An arginine on a strand of the target, a bacterial transcriptional regulator, gives this binding site its character. Side chains from two loops of the starting nanobody rest against it, and a lysine from the third lies close by. Further basic residues, a tryptophan and a group of aliphatic side chains also line the site.

Target sequence: MYETSIFTKLLRNYLSDEEYCGLQTYLLQKPDAGDLIKGSGGVRKVRWASAGTGKSGGLRVIYYWKKSDHEIWMLTLYSKSERASIPGHTLKQIAEAIKNG

Starting nanobody: QVQLVESGGGLVQAGGSLRLSCAASGFAVEFKEMGWYRQAPGKQRELVAAIFPNGVTNYADFVEGRFTISRGNAKNTVYLQMNSLSVEDTAVYYCATDGPDDYDDLYKYWGQGTQVTVSS

This is the structural model for those sequences.
Amino acid sequence: MYETSIFTKLLRNYLSDEEYCGLQTYLLQKPDAGDLIKGSGGVRKVRWASAGTGKSGGLRVIYYWKKSDHEIWMLTLYSKSERASIPGHTLKQIAEAIKNG
Amino acid sequence: QVQLVESGGGLVQAGGSLRLSCAASGFAVEFKEMGWYRQAPGKQRELVAAIFPNGVTNYADFVEGRFTISRGNAKNTVYLQMNSLSVEDTAVYYCATDGPDDYDDLYKYWGQGTQVTVSS
Repeated sequence: MYETSIFTKLLRNYLSDEEYCGLQTYLLQKPDAGDLIKGSGGVRKVRWASAGTGKSGGLRVIYYWKKSDHEIWMLTLYSKSERASIPGHTLKQIAEAIKNG
Repeated sequence: QVQLVESGGGLVQAGGSLRLSCAASGFAVEFKEMGWYRQAPGKQRELVAAIFPNGVTNYADFVEGRFTISRGNAKNTVYLQMNSLSVEDTAVYYCATDGPDDYDDLYKYWGQGTQVTVSS
């Protein structure tokens, strides 16, 4: 499992290490659990929550599953209340870089 | 096709209980944020409760411990156990989800609703 620097930086604001371990285990068991984001070139969104973020409308974790190499790339995350910060075309550019790399 | 069908509403006396059910098809409830909303006449639709894939739940402040959201993954059904009902809980109750393949996080799929009427 791989992380972007942006994901690693943001993670501290949303999930404890124990909570993140639970998310990692979940995605390793079910890499296709997240919905494909339209127009993103294969980026997925999984819905999640911690005790602190459930009351704020929950979390969204944005990831790419590179099935050919059995890799999961953790791209970014945000609370539902802050969702306006991530344009879909940016996700497509990231997905293409991972796919071709 | 995504479909949500609520049931279990009815007439109940104040202090009573009801259990609402939301049968889902076209997706698996265990992988989605699922929510219960309600709308009383002349009021805006409001969140009652939500449940997330990891089992975390969220409740509106007015619930005050009286309601419990849960799910039966084998039956692909979400439940709302409502206890200590009062007249202010009279509303149409809706099950909702944000649906597959959506970039935005707005709830787009709604059931037809089930009426809950609490008599004094």

All structures and binding effects described here are computed predictions rather than measurements. Numbering runs sequentially along each chain, with no antibody scheme, and residues are the nanobody's unless marked as the target's. The arginine is target R47. Each step alters the template, the best design so far, and its changes carry forward only if predicted binding improves.

## Step 1: Changes in three loops

K32R/V56I/G99D is predicted to bind worse. In the template, K32 in CDR1 pairs with target D35 while lying near the like charge of target R47. V56 in CDR2 rests on target A49, and the backbone of G99 in CDR3 hydrogen-bonds to target R47. The variant cannot be placed reliably, so which contact suffers is unknown.

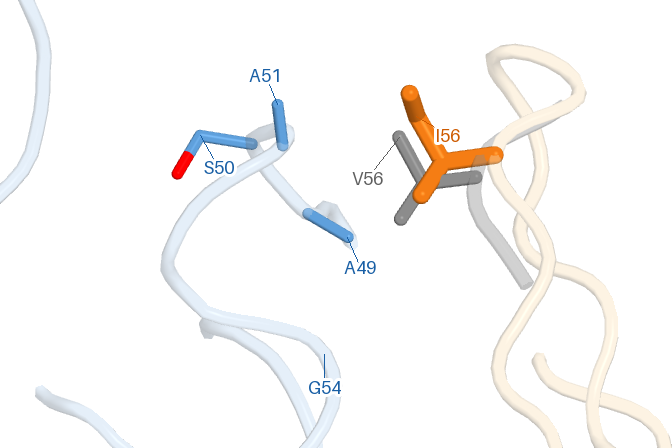
V56I beside target A49, S50, A51 and G54, with the old side chain gray, the new one orange and target residues blue. In every panel, a dashed line is a polar contact in that particular model; a bond that most other predictions lack is treated as absent in the text.

## Step 2: Polar to hydrophobic

With N54F/N58L/D101V, predicted affinity is far lower. The CDR2 asparagines N54 and N58 hydrogen-bond to the target backbone at A49 and G54, respectively, while D101 in CDR3 lies against target K38. No dependable pose emerges, but hydrophobic side chains cannot replace the amide hydrogen bonds, a plausible cost.

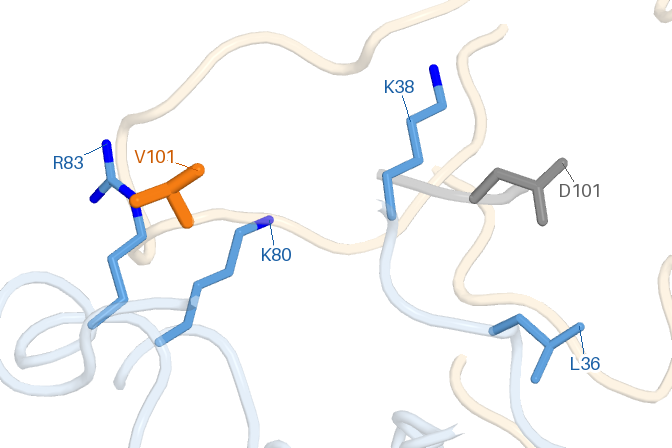
D101V laid onto the template's pose, near target L36, K38, K80 and R83.

## Step 3: Aromatics in CDR1 and CDR2

E30Y/V56A/N58F brings a large predicted loss. It removes the charge that pairs with target K30, shortens the side chain on target A49 and replaces the amide bonded to target G54. The lost polar pairings may matter, although the variant's placement is uncertain.

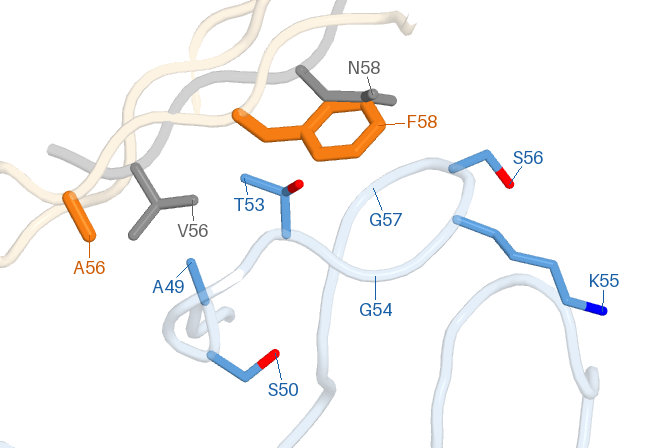
N58F and V56A beside target A49, S50 and the stretch from T53 to G57.

## Step 4: Tryptophans in CDR3

For F52I/D98W/D105W, computed binding goes down sharply. F52 in CDR2 covers target W48 and A49. D98 forms salt bridges with target R47 and R60, and D105 with target K45 and R60. Bulky, neutral indoles probably suit this basic cluster poorly, though no trustworthy complex shows where they would sit.

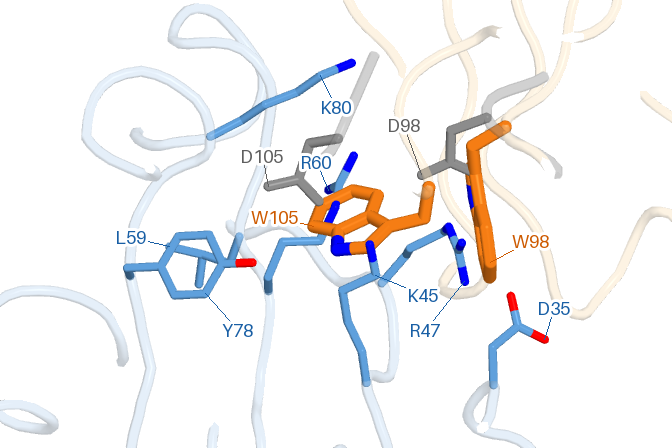
D105W and D98W laid onto the template's pose, among target K45, R47, R60 and K80.

## Step 5: Positions 54, 104 and 106

N54M/D104Q/L106Y is predicted to diminish binding greatly. D104 bonds to target K45 through its backbone, which glutamine could also do, and L106 only grazes target R83. Suspicion therefore falls on losing the N54 hydrogen bond to target A49, but that change is not isolated and the new pose is unresolved.

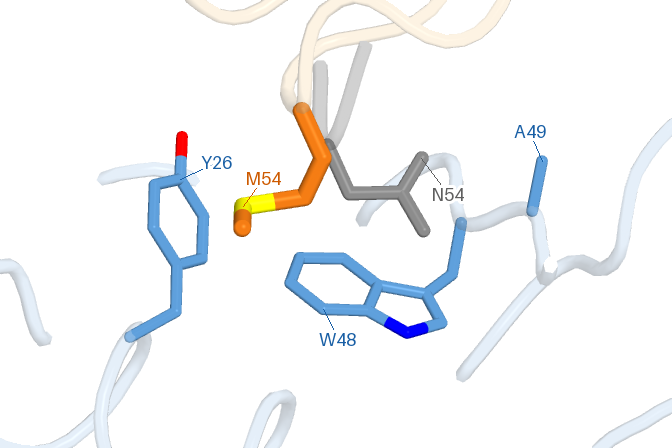
N54M near target Y26, W48 and A49.

## Step 6: The far end of CDR3

L106P/Y107V/K108L is predicted to bind better and becomes the template. The old residues at most brush target R83 and K80, and the new ones make no lasting contact. Elsewhere, Y103 gains packing against target I62 and A84 and a backbone hydrogen bond to target Y78, while D105 loses its salt bridge to target K45. The effect appears indirect, perhaps through the shape of the loop.

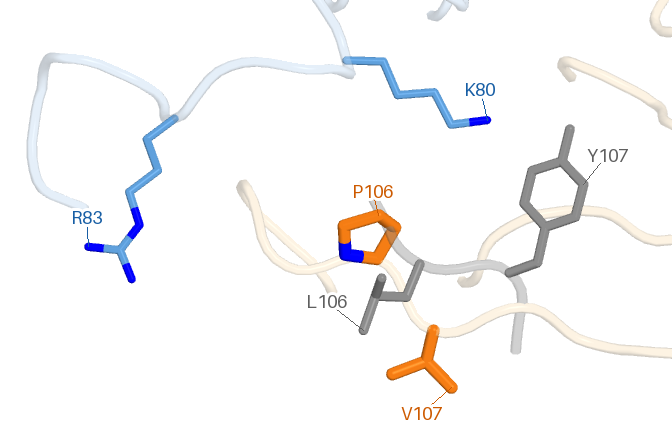
L106P and Y107V near target K80 and R83.

## Step 7: Larger side chains

Predicted affinity is lower with E30W/G99L/D102E. W30 gives up the salt bridge to target K30 for a glancing contact with target Y26. Positions 99 and 102 lose their backbone hydrogen bonds to target R47 and K45, respectively. Since both keep their backbone groups, CDR3 has probably shifted.

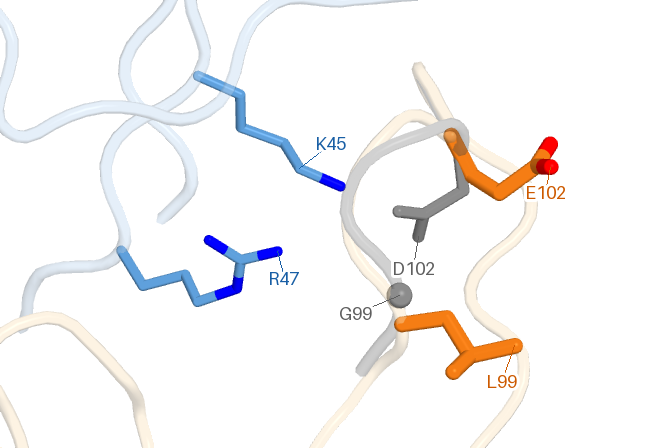
D102E and G99L beside target K45 and R47.

## Step 8: Added aspartates

N58D/P100D/Y103D is predicted to bind far worse. In the template, Y103 nestles among target I37, I62, I86 and L91, and P100 rests on target D35. The variant has no reliable pose, but the old geometry would put one carboxylate in a hydrophobic pocket and another beside an acid, both likely penalties.

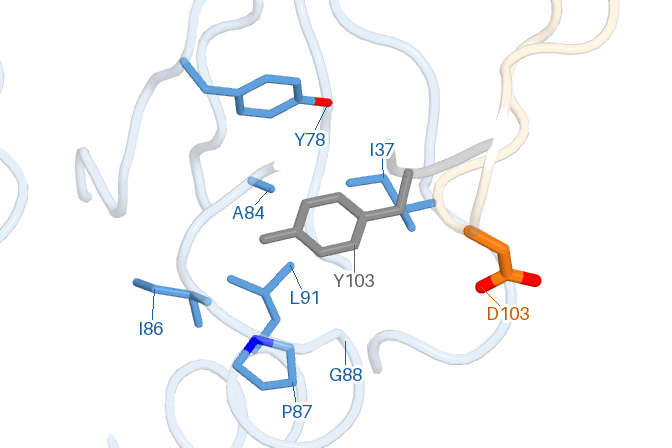
Y103D laid onto the template's pose, among target I37, Y78, I86 and L91.

## Step 9: Positions 32, 53 and 103

K32Q/P53E/Y103F gives a large predicted loss. Glutamine cannot keep the salt bridge to target D35, and glutamate replaces a proline that leans on target R47. Phenylalanine retains the ring at 103 but lacks the hydroxyl that bonds to the backbone of target I86. Any of these could contribute, and the binding mode is uncertain.

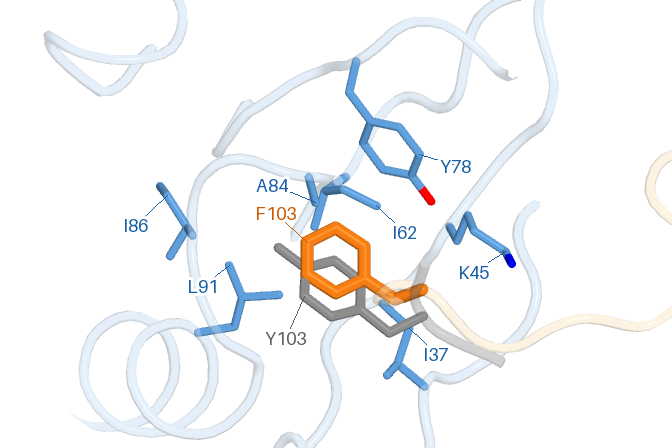
Y103F surrounded by target I37, I62, Y78, I86 and L91.

## Step 10: Acids in CDR1 and CDR3

Computed binding goes down with F31D/D98E/Y103E. D31 finds a hydrogen bond to target Y26 and a salt bridge to target K30, and E98 preserves the bridges to target R47 and R60. E103, however, holds none of the tyrosine's contacts. The vacated pocket is the likeliest cause, apparently outweighing the new polar pairs.

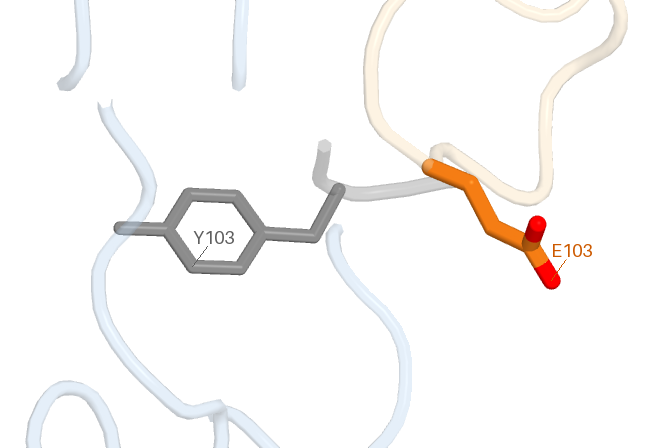
Y103E with the old binder laid onto the new pose, and no target residue near enough to draw.

## Step 11: Positions 31, 98 and 103

F31N/D98R/Y103F is predicted to diminish binding severely. The ring lying on target K30 and A33 is removed, as is the Y103 hydroxyl. D98R also puts a positive charge where an acid paired with target R47 and R60. Repulsion is a reasonable inference, though no credible pose confirms it.

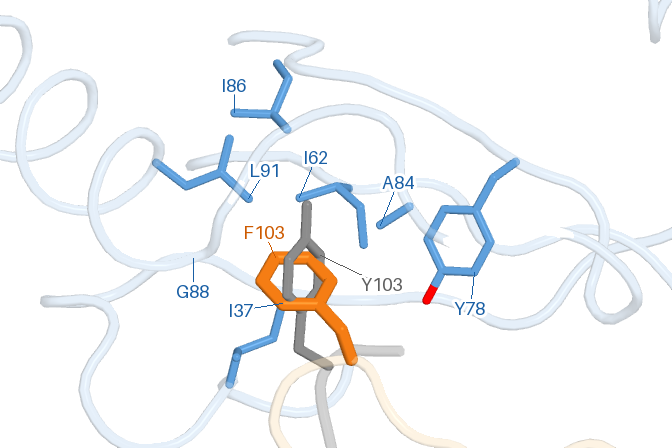
Y103F among target I37, I62, A84, I86 and L91.

## Step 12: Glycine and proline in CDR2

With F52G/V56P/G99D, predicted affinity is much lower. Glycine removes the aromatic surface that meets target W48, A49 and G58, and proline constrains the backbone beside target A49. G99D, also present in step 1, alters a residue bonded to target R47. Without a settled pose, these effects cannot be separated.

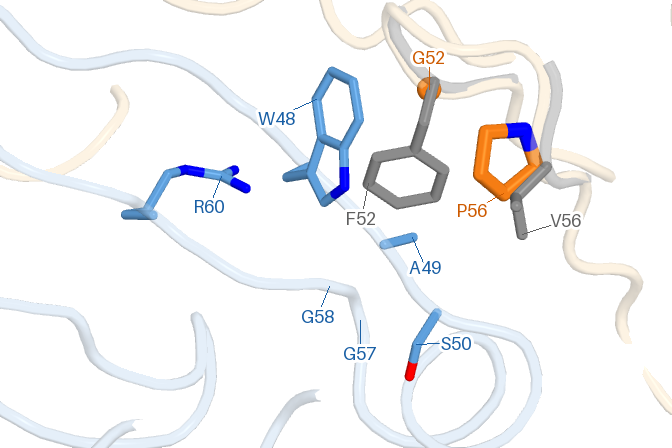
F52G and V56P laid onto the template's pose, near target W48, A49, G57 and G58.

## Step 13: Two arginines and a glycine

K32R/D98R/P100G is predicted to bind far worse. Both K32 and D98 touch target R47 in the template, so the changes could crowd three arginines together while removing a compensating acid. Glycine also gives up the proline's packing on target D35. The actual arrangement remains undetermined.

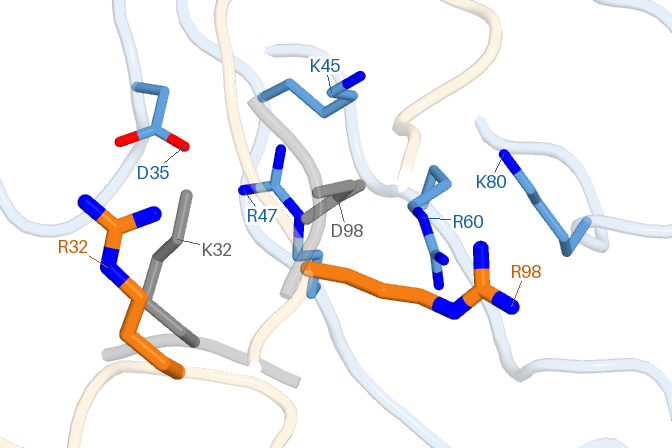
D98R and K32R near target D35, K45, R47 and R60.

## Step 14: Branched aliphatics

E33L/N54I/V56I sends computed binding steeply down. E33 in CDR1 bridges target R60 and K80, and N54 bonds to the backbone of target A49. Aliphatic side chains can do neither, which may explain the result, although the variant cannot be positioned with confidence.

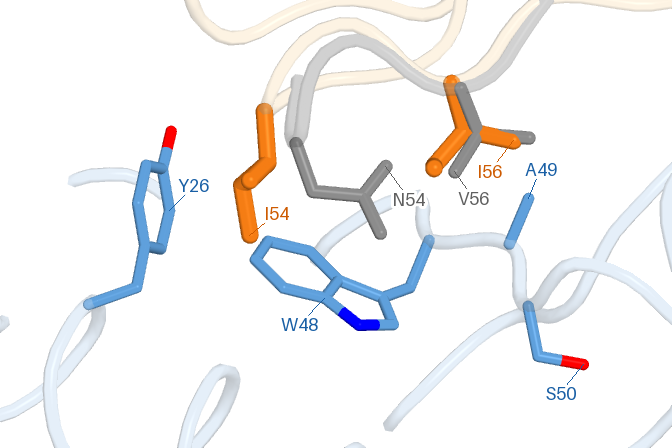
N54I and V56I laid onto the template's pose, beside target Y26, W48, A49 and S50.

## Step 15: A serine and two tyrosines

K32S/V56Y/D101Y yields a predicted loss. Y56 spreads over target A49, S50 and A51, and Y101 makes a main-chain hydrogen bond with target K38. However, the salt bridges from K32 to target D35 and from D101 to target K38 disappear. The broader packing seems not to repay them.

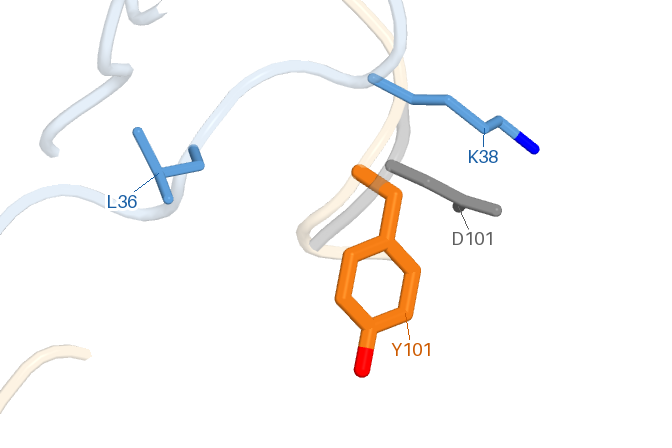
D101Y beside target L36 and K38.

## Step 16: Positions 56, 99 and 108

V56G/G99L/L108D is predicted to boost binding greatly and becomes the template. The changed residues' own contacts do not explain this: G56 only skims target A49, L99 keeps the backbone bond to target R47, and D108 has no stable partner.

Around them, the interface rearranges. E33 gains a salt bridge to target R47, F52 packs against that arginine, and K32 no longer crowds its charge. D98 loses its bridge to target R60, which D101 now engages. Better charge pairing may underlie the gain. G99L also appears in step 7, so its effect cannot be judged apart from its companions.

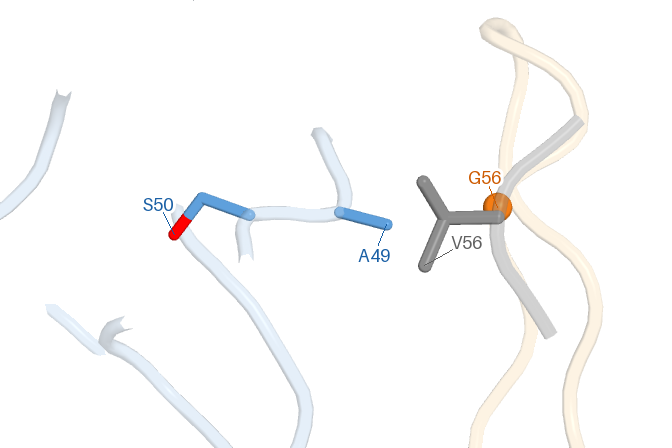
V56G beside target A49 and S50.

## Step 17: Aromatics in CDR2 and CDR3

Predicted affinity is far lower with T57F/P100Y/D101Y. T57 and P100 make only marginal contact, but D101 in this template bridges target K45 and R60 and hydrogen-bonds to target Y78. Losing that carboxylate is probably costly, and adjacent tyrosines may distort the loop. No reliable pose distinguishes these possibilities.

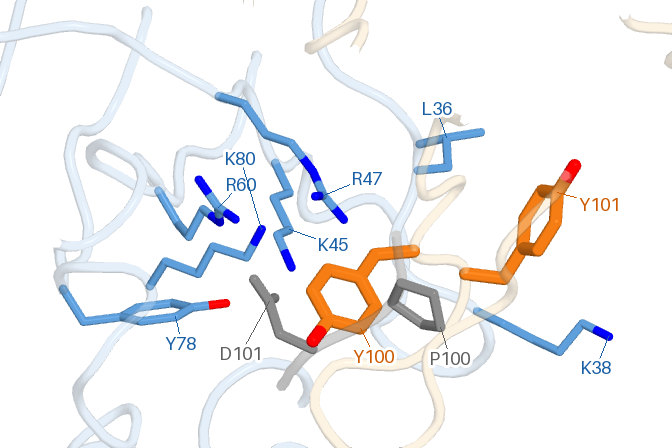
D101Y and P100Y laid onto the template's pose, near target K45, R47, R60 and Y78.

## Step 18: Like for like

F31Y/K32R/D104E produces a large predicted loss. Y31 packs against target K30 instead of A33. R32 keeps the bridge to target D35 but returns positive charge to the vicinity of target R47, which loses its pairing with E33. E104 abandons the bridges to target K45 and R47 and lies loosely along the target's R83 to G88 stretch. Even with every charge conserved, side-chain geometry appears to matter.

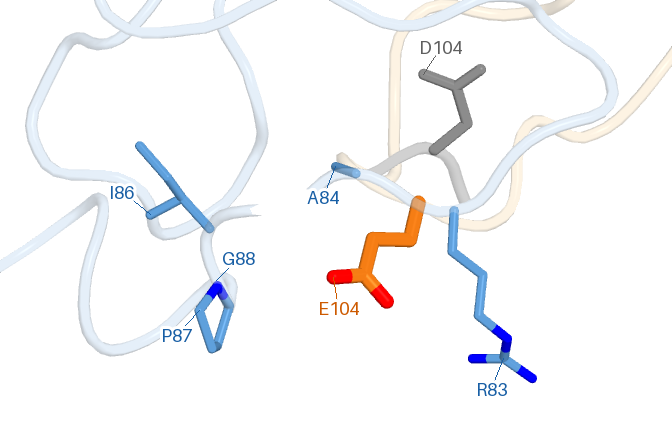
D104E with the old binder laid onto the new pose, near target R83, A84, I86, P87 and G88.

## The resulting design

The best design is the template from step 16, predicted to bind far better than the start and modelled with a confident interface. It carries V56G/G99L/L106P/Y107V/K108D.

Final sequence: QVQLVESGGGLVQAGGSLRLSCAASGFAVEFKEMGWYRQAPGKQRELVAAIFPNGGTNYADFVEGRFTISRGNAKNTVYLQMNSLSVEDTAVYYCATDLPDDYDDPVDYWGQGTQVTVSS

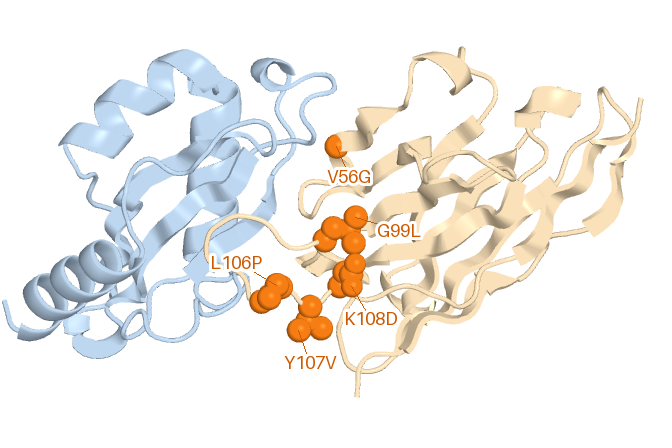
The whole final complex, with the target pale blue, the binder pale orange and side chains that differ from the start as orange spheres.

The predictions favor a binder that meets the target's basic cluster with well-placed acids. E33, D98 and D104 surround target R47, D101 bridges target K45 and R60, and D102 and D105 pair with target R83 and K38, respectively. Lysine at 32 complements target D35. Two aromatics supply packing: F52 against target W48 and A49, and Y103 in the hydrophobic pocket, its hydroxyl bonded to the backbone of target I86. Asparagines at 54 and 58 hold the target's backbone as well.

The predictions disfavor positive charge at 98, arginine at 32, acids at 103, and hydrophobic replacements for the paired acids or asparagines, though each is tested only alongside other changes. The predicted gains come with the main contact side chains left intact and changes made around them, at 56, 99 and the far end of CDR3.